# Side-chain swaps in an antibody Fv against a thioredoxin family protein

Target, a thioredoxin family protein from Bacteroidota: MNPNWQELKAVGELPEIVLKSAERPQILFKHSTRCSISTMALNRLMKLDYAFFAQADFYYLDLIAHRDVSAAIADTFDVHHESPQVVVVMNGEATYDASHMEINVAELMTETARNS

Starting Fv: VH: QVQLTESGPGLVAPSQSLSITCTVSGFSRPSSTVHWVRQPPGKGLEWLVVIYAAGFTLYNSALKSRLSISKDNSKSQVFLKMNSLQTDDTAMYYCARGNSMQYWGQGTTLTVSS VL: DIELTQSPATLSVTPGDSVSLSCRASQSIGTHLHWYQQKSHESPRLLIKYASTLESGIPSRFSGSGSGTDFTLSINSVETEDFGMYFCQQRYHLLATFGGGTKLEIK

The predicted pose of the binder on its target:
Amino acid sequence: MNPNWQELKAVGELPEIVLKSAERPQILFKHSTRCSISTMALNRLMKLDYAFFAQADFYYLDLIAHRDVSAAIADTFDVHHESPQVVVVMNGEATYDASHMEINVAELMTETARNS
Amino acid sequence: QVQLTESGPGLVAPSQSLSITCTVSGFSRPSSTVHWVRQPPGKGLEWLVVIYAAGFTLYNSALKSRLSISKDNSKSQVFLKMNSLQTDDTAMYYCARGNSMQYWGQGTTLTVSS
Amino acid sequence: DIELTQSPATLSVTPGDSVSLSCRASQSIGTHLHWYQQKSHESPRLLIKYASTLESGIPSRFSGSGSGTDFTLSINSVETEDFGMYFCQQRYHLLATFGGGTKLEIK
Repeated sequence: MNPNWQELKAVGELPEIVLKSAERPQILFKHSTRCSISTMALNRLMKLDYAFFAQADFYYLDLIAHRDVSAAIADTFDVHHESPQVVVVMNGEATYDASHMEINVAELMTETARNS
Repeated sequence: QVQLTESGPGLVAPSQSLSITCTVSGFSRPSSTVHWVRQPPGKGLEWLVVIYAAGFTLYNSALKSRLSISKDNSKSQVFLKMNSLQTDDTAMYYCARGNSMQYWGQGTTLTVSS
Repeated sequence: DIELTQSPATLSVTPGDSVSLSCRASQSIGTHLHWYQQKSHESPRLLIKYASTLESGIPSRFSGSGSGTDFTLSINSVETEDFGMYFCQQRYHLLATFGGGTKLEIK
């Protein structure tokens, strides 16, 4: 695991993520530990450029262990729940999401930069 | 199908407090992020407050000392309270839902007058 | 707080004309700028999100452009139902503000 990734475990962490999203992108990855598609998506995200990692905060969510947090992300940022899913939060709003086989590094980097 | 409905007292005397309710229906999710926005007669829109589904709140900095917001997810309701009302608080009060405020209620009029 | 200045305050046009409405931010807000329409006695309606993304169900004669501090809402061939108020809105540092509005009225 890249040391810049943080595990997201509780609904109570979302307010800090919202506040930090005013300063730097907050990237949330919903991971299903039982799903090979989710593991493939995680592996693709692990190939992110290190300079990009330094400019954003990254969280992964064990979806199976924390379904309440997954639901809270969907409700808080108005993003339809999918698994696996990546969500970019900037300025308190979800500016980008991608799910399943559509998750890729180049698109994530482009869409994060486009909305900054 | 998606509806937001504001309800409030209509007429309030200066220095008193306001309580307005936003009831949200037609959404599959019981909790949501909701904004309050007001519009004085013949004037523009003024954002007041947001409450996120996770309970976090952010207030208009000029009005923060007079505002509070809360919710009851079991009733799909959001409550706006405002203290120390003055005549220039007279406005239409709207609630709005969504990341980009895609869904708006019809508004409820508040008149502050003796 | 970030101020949004809309111009002109009033724009008088004939149906069929094409128009542009301006919104200027007091500091750069990237593309975090939304446009709303408000017809008389109605609630606001979202038209454009994130400067240029047309909201579902909004006619294609509406378009948005700009980034940083200068933003434009364009209406190609104004129709009679387009008359009303237009507001820009931003939430770049979490706290939302609206512009003062532009009234689009029949000439």

The site has a helical face, where target L14, P15, V18 and L19 form a hydrophobic patch near D75 and T76. Beside it, target M90 to T95 form a turn and its flanking strands, with the C-terminal tail nearby. Binder residues are marked HC (heavy chain) or LC (light chain), and numbering is sequential along each chain.

All structures and binding effects described here are computed, not measured. Each mutant is compared with its parent, the best design so far.

## The hydrophobic patch and the strand

HC F56->D + LC Y50->W replaces two aromatics. HC F56, in CDR-H2, rests on target P15, V18 and L19, while LC Y50, in CDR-L2, hydrogen-bonds to target E93 and lies against T95. Predicted binding is far weaker, and the mutant cannot be placed reliably. A carboxylate suits a hydrophobic patch poorly and tryptophan lacks tyrosine's hydroxyl, so either swap could be responsible.

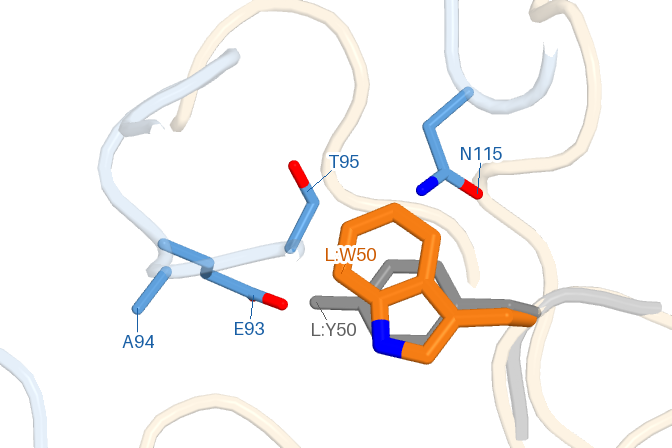
LC Y50->W is overlaid on the parent's pose near target E93, A94, T95 and N115, with the old side chain gray, the new one orange and target residues blue. Here and below, any dashes link polar atoms that lie close in one sampled model; the text follows the consensus of the predictions, so the two can differ.

HC S100->T adds a methyl to a CDR-H3 residue that only grazes target E93. Computed binding goes down. Threonine makes the same marginal contact, so the contacts do not explain the drop.

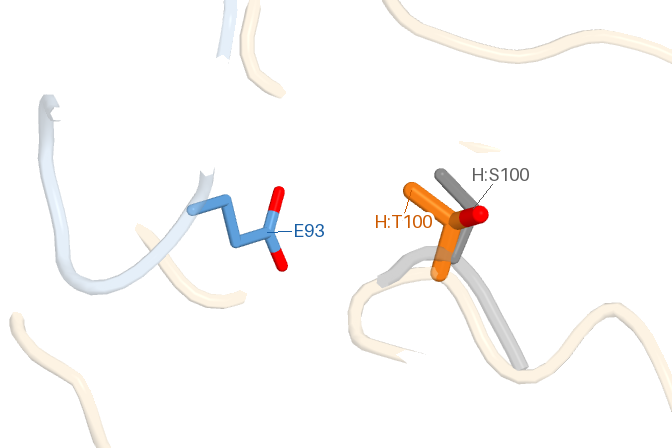
HC S100->T beside target E93.

HC P30->T + HC F56->L pairs a CDR-H1 position that has no lasting target contact with the ring on the hydrophobic patch. The mutant is predicted to bind better and becomes the parent. HC L56 still covers target P15, V18 and L19, HC T30 remains unengaged, and HC Q102 gains a hydrogen bond to target D78. Leucine may fit the patch more comfortably, or losing proline may relax CDR-H1; the effects cannot be separated.

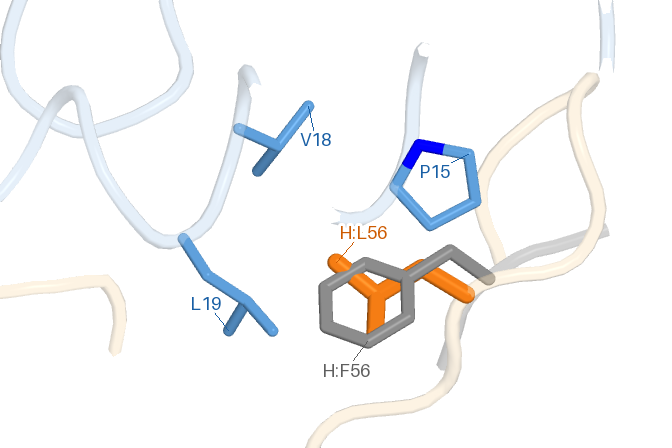
HC F56->L against target P15, V18 and L19.

## Around the target's turn

LC H32->F changes a CDR-L1 histidine that sits against target M90 and N91 and hydrogen-bonds to the latter. The calculation strongly disfavors it and yields no dependable pose. Phenylalanine cannot supply that hydrogen bond, which this parent may need to hold the turn.

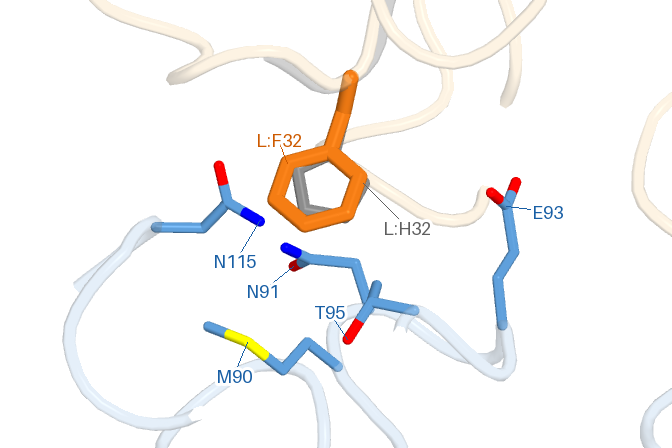
LC H32->F overlaid on the parent's pose, near target M90, N91, E93, T95 and N115.

LC H93->G removes a CDR-L3 side chain that merely brushes target A22 and N91. Predicted binding is stronger, and the swap is carried forward. The glycine backbone hydrogen-bonds to target N91. New hydrogen bonds also link LC H32 to target N115 and LC H34 to target E93, and HC N99 settles against target A94, although LC Y92 leaves target N91. Glycine's flexibility probably lets the loop seat better around the turn.

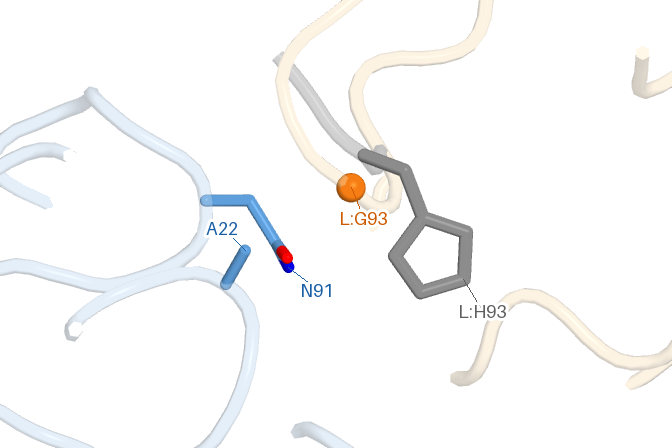
LC H93->G near target A22 and N91.

LC H32->F returns in this new parent, where the histidine contacts target M90 and hydrogen-bonds to N91 and N115. Computed binding is essentially unchanged. The phenyl ring lies against target M90, N91, T95 and N115, apparently trading polar bonds for packing. The backbone bond from LC G93 may now secure the turn, which would explain why the same swap is tolerated here. The parent keeps histidine.

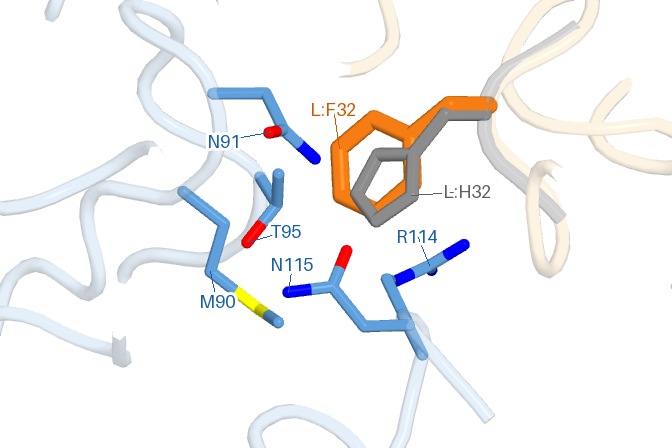
LC H32->F among target M90, N91, T95, R114 and N115.

HC S100->T is also repeated, with the serine still at the fringe of target E93. Predicted binding stays about level, and serine is retained. Threonine adds no real contact, while LC H32 loses its hydrogen bond to target N115 at little apparent cost.

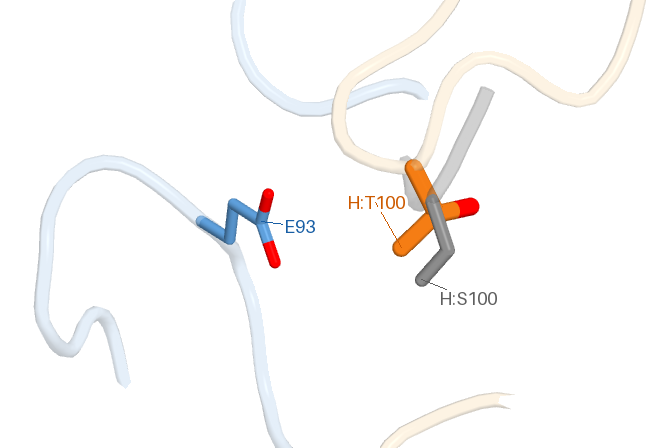
HC S100->T next to target E93.

## The acidic residues and their neighbors

HC A53->H enlarges a CDR-H2 residue tucked against target D75 and T76. The swap is predicted to diminish binding. Histidine keeps only the contact with target D75, HC Y52 loses its hold on target G92, and HC A54 leaves target L14. The ring seems to push CDR-H2 out of place, and new contacts from HC N99 and LC Y92 do not compensate.

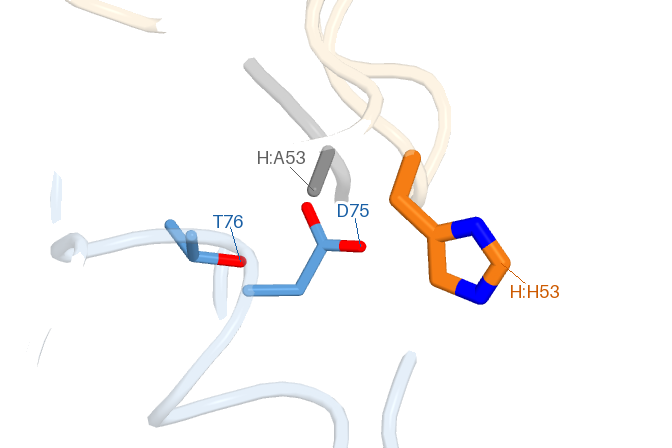
HC A53->H at target D75 and T76.

LC R91->L replaces the CDR-L3 arginine that lies along target E93 and forms a salt bridge with it. Computed binding falls sharply, and no trustworthy pose emerges. Leucine offers the glutamate no countercharge, which probably makes burying it costly.

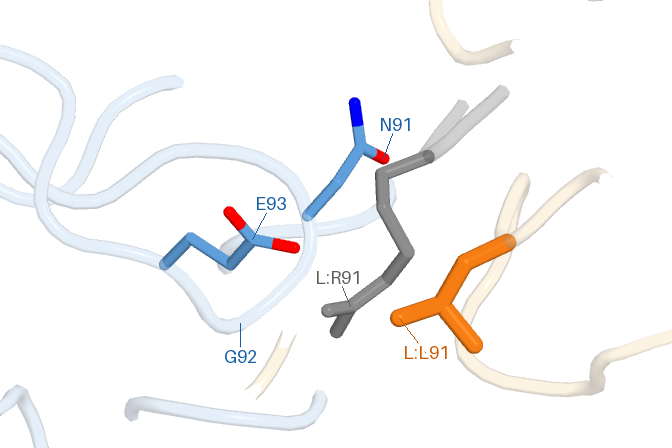
LC R91->L near target N91, G92 and E93.

LC H32->Y puts a phenol where histidine meets target M90 and hydrogen-bonds to N91 and N115. This mutant is predicted to bind worse. Tyrosine touches the same residues without the hydrogen bonds. It also lacks the contact with target T95 that phenylalanine makes in this parent, so its packing may not repay the loss.

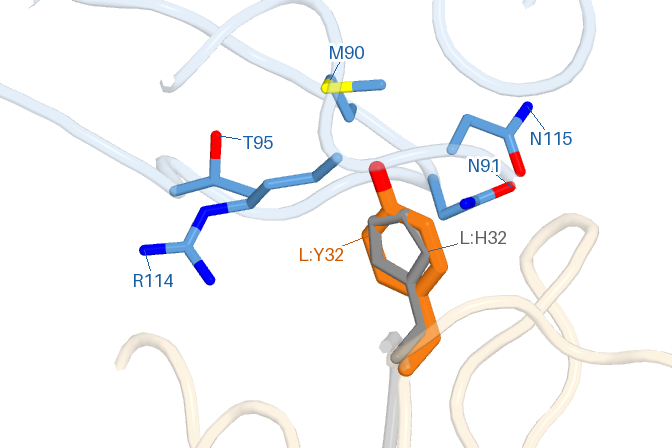
LC H32->Y among target M90, N91, T95, R114 and N115.

HC R97->S shortens the CDR-H3 residue that forms a salt bridge with target D78. Predicted binding is much weaker, with no reliable placement on the target. Serine has neither the charge nor the reach of arginine, suggesting that this ion pair is another anchor.

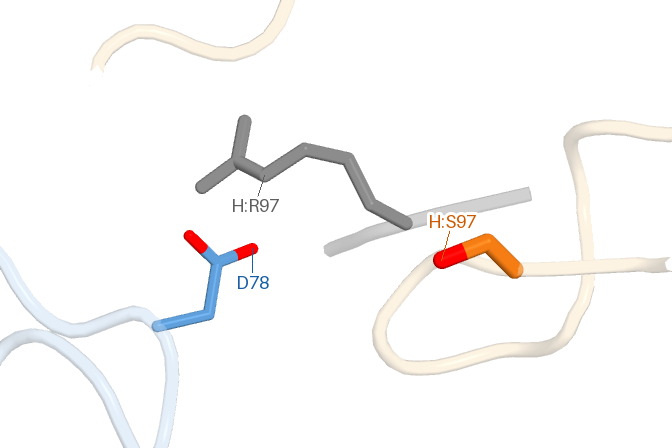
HC R97->S near target D78.

HC T33->Q lengthens a CDR-H1 side chain that hydrogen-bonds to the backbone of target T76. It is heavily disfavored by the calculation. Glutamine loses that bond and only skims target G92, while HC Y52 loses its contacts with target T76 and G92. Polarity alone seems insufficient here, since a hydrogen bond to backbone needs a side chain of suitable length.

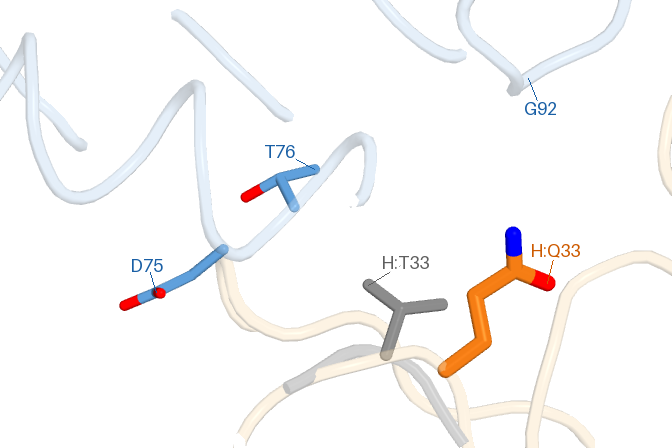
HC T33->Q near target D75, T76 and G92.

HC S100->T + LC H32->F combines swaps that are each neutral in this parent. The serine grazes target E93, and the histidine engages target M90, N91 and N115. Together they are predicted to bind far worse. LC F32 packs broadly, now reaching target E93, but HC T100 has no steady contact. HC N99 loses its hydrogen bond and packing with target A94, and HC Y52 its packing with target G92, despite some gains elsewhere. Small shifts that are tolerable separately may together unseat CDR-H3.

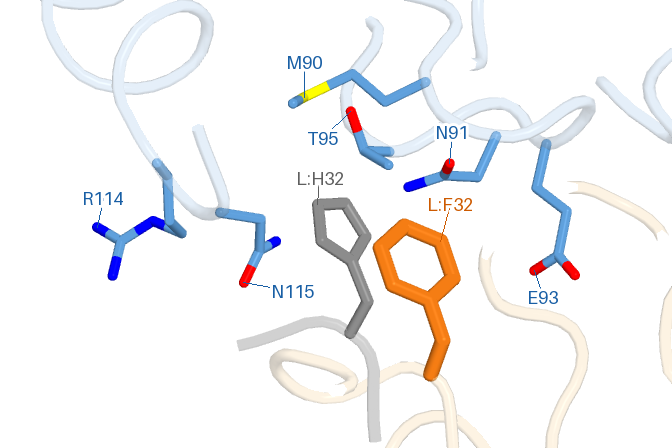
LC H32->F in the double mutant, with target M90, N91, E93, T95, R114 and N115.

## From the helical face to the turn

HC A54->V adds bulk in CDR-H2, where alanine touches target L14 and P15 and its backbone hydrogen-bonds to target T76. The swap is predicted to boost binding and joins the parent. Valine keeps the contacts with target L14 and P15 and packs against T76 in place of the hydrogen bond, while LC L94 leaves target N91. Fuller burial of this hydrophobic surface probably outweighs the losses.

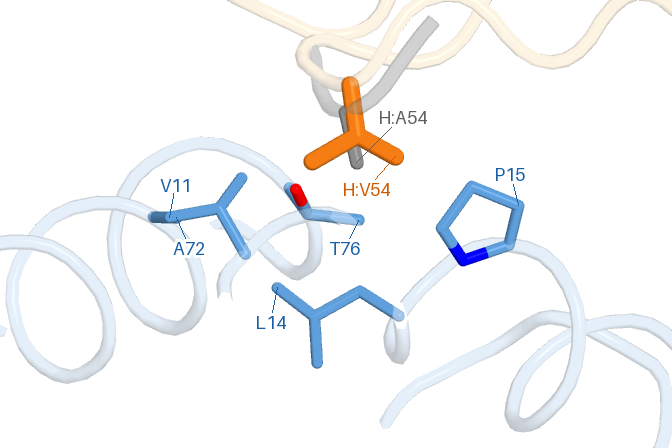
HC A54->V among target V11, L14, P15, A72 and T76.

HC S100->H alters a serine that now has no persistent target contact. Computed binding hardly moves, and the parent stands. Histidine only brushes target E93 and A94, consistent with a peripheral position.

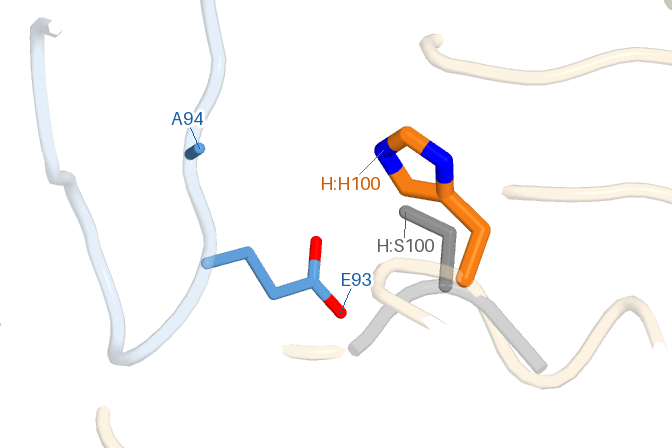
HC S100->H near target E93 and A94.

LC R91->T puts a small polar residue in place of the arginine paired with target E93. Predicted binding becomes far weaker. Threonine makes only glancing contact with target N91, HC Y52 loses its bond to the backbone of target G92, and HC L56 slips off target P15. As with leucine, the missing salt bridge is the likely cause.

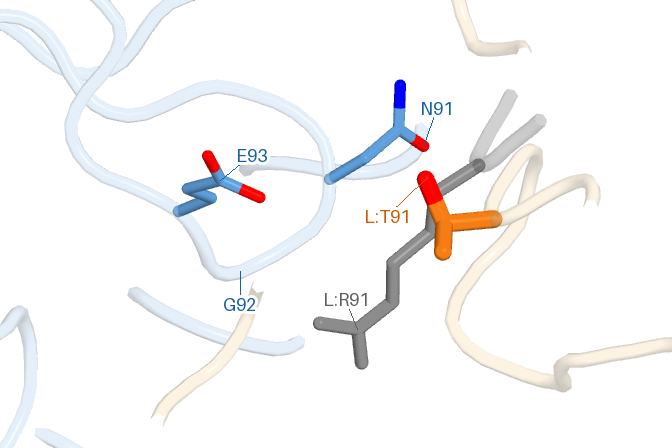
LC R91->T near target N91, G92 and E93.

HC A53->G + LC R91->N removes both the methyl on target D75 and T76 and the charge facing target E93. Computed binding goes down steeply. Glycine has no stable contact, and LC N91 instead makes a backbone hydrogen bond to target N91. HC N99 gains bonds to target G92 and E93, but HC T33 and HC Y52 release target T76. Losing arginine could suffice to explain this, so glycine's share is unknown.

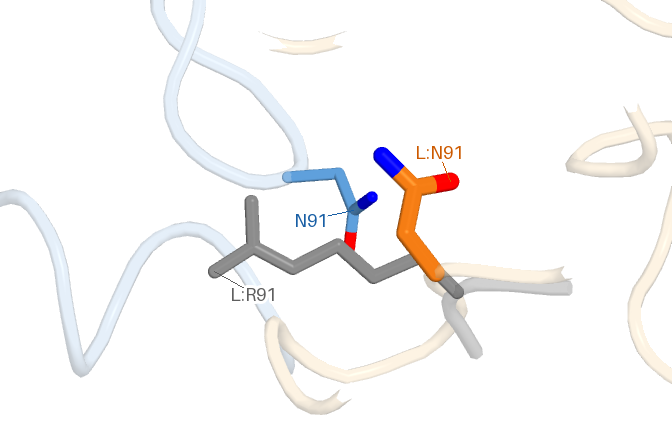
LC R91->N beside target N91, with the parent overlaid on the mutant's pose.

## The whole interface

The best design carries HC P30->T + HC A54->V + HC F56->L + LC H93->G. It is predicted to bind far better than the starting Fv, and its interface is modelled with confidence.

Final Fv: VH: QVQLTESGPGLVAPSQSLSITCTVSGFSRTSSTVHWVRQPPGKGLEWLVVIYAVGLTLYNSALKSRLSISKDNSKSQVFLKMNSLQTDDTAMYYCARGNSMQYWGQGTTLTVSS VL: DIELTQSPATLSVTPGDSVSLSCRASQSIGTHLHWYQQKSHESPRLLIKYASTLESGIPSRFSGSGSGTDFTLSINSVETEDFGMYFCQQRYGLLATFGGGTKLEIK

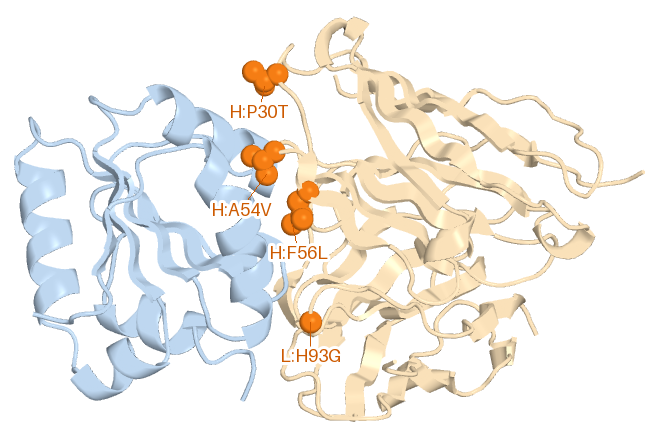
The final complex, with the target pale blue, the binder pale orange and the side chains that differ from the start as orange spheres.

The predictions favor long, positive side chains opposite the acidic residues E93 and D78 of the target, supplied by LC R91 and HC R97 respectively. Hydrogen bonds from LC H34 and LC Y50 further surround target E93. Compact polar residues, HC T33 and HC N99, bond to the target backbone at T76 and A94, while the HC Y52 ring spans helices and turn. Near target N91, the calculation favors a flexible LC G93, and neither larger aromatic improves on LC H32.

On the helical face, the predictions favor aliphatic side chains sized to the space: small HC A53, branched HC V54, and leucines at HC 56 and LC 94. Swaps at HC S100 offer no predicted gain. The calculation argues against removing either arginine, enlarging HC T33 or HC A53 and, less certainly, placing a charge on the hydrophobic patch. It also warns against assuming that swaps tolerated separately remain harmless together.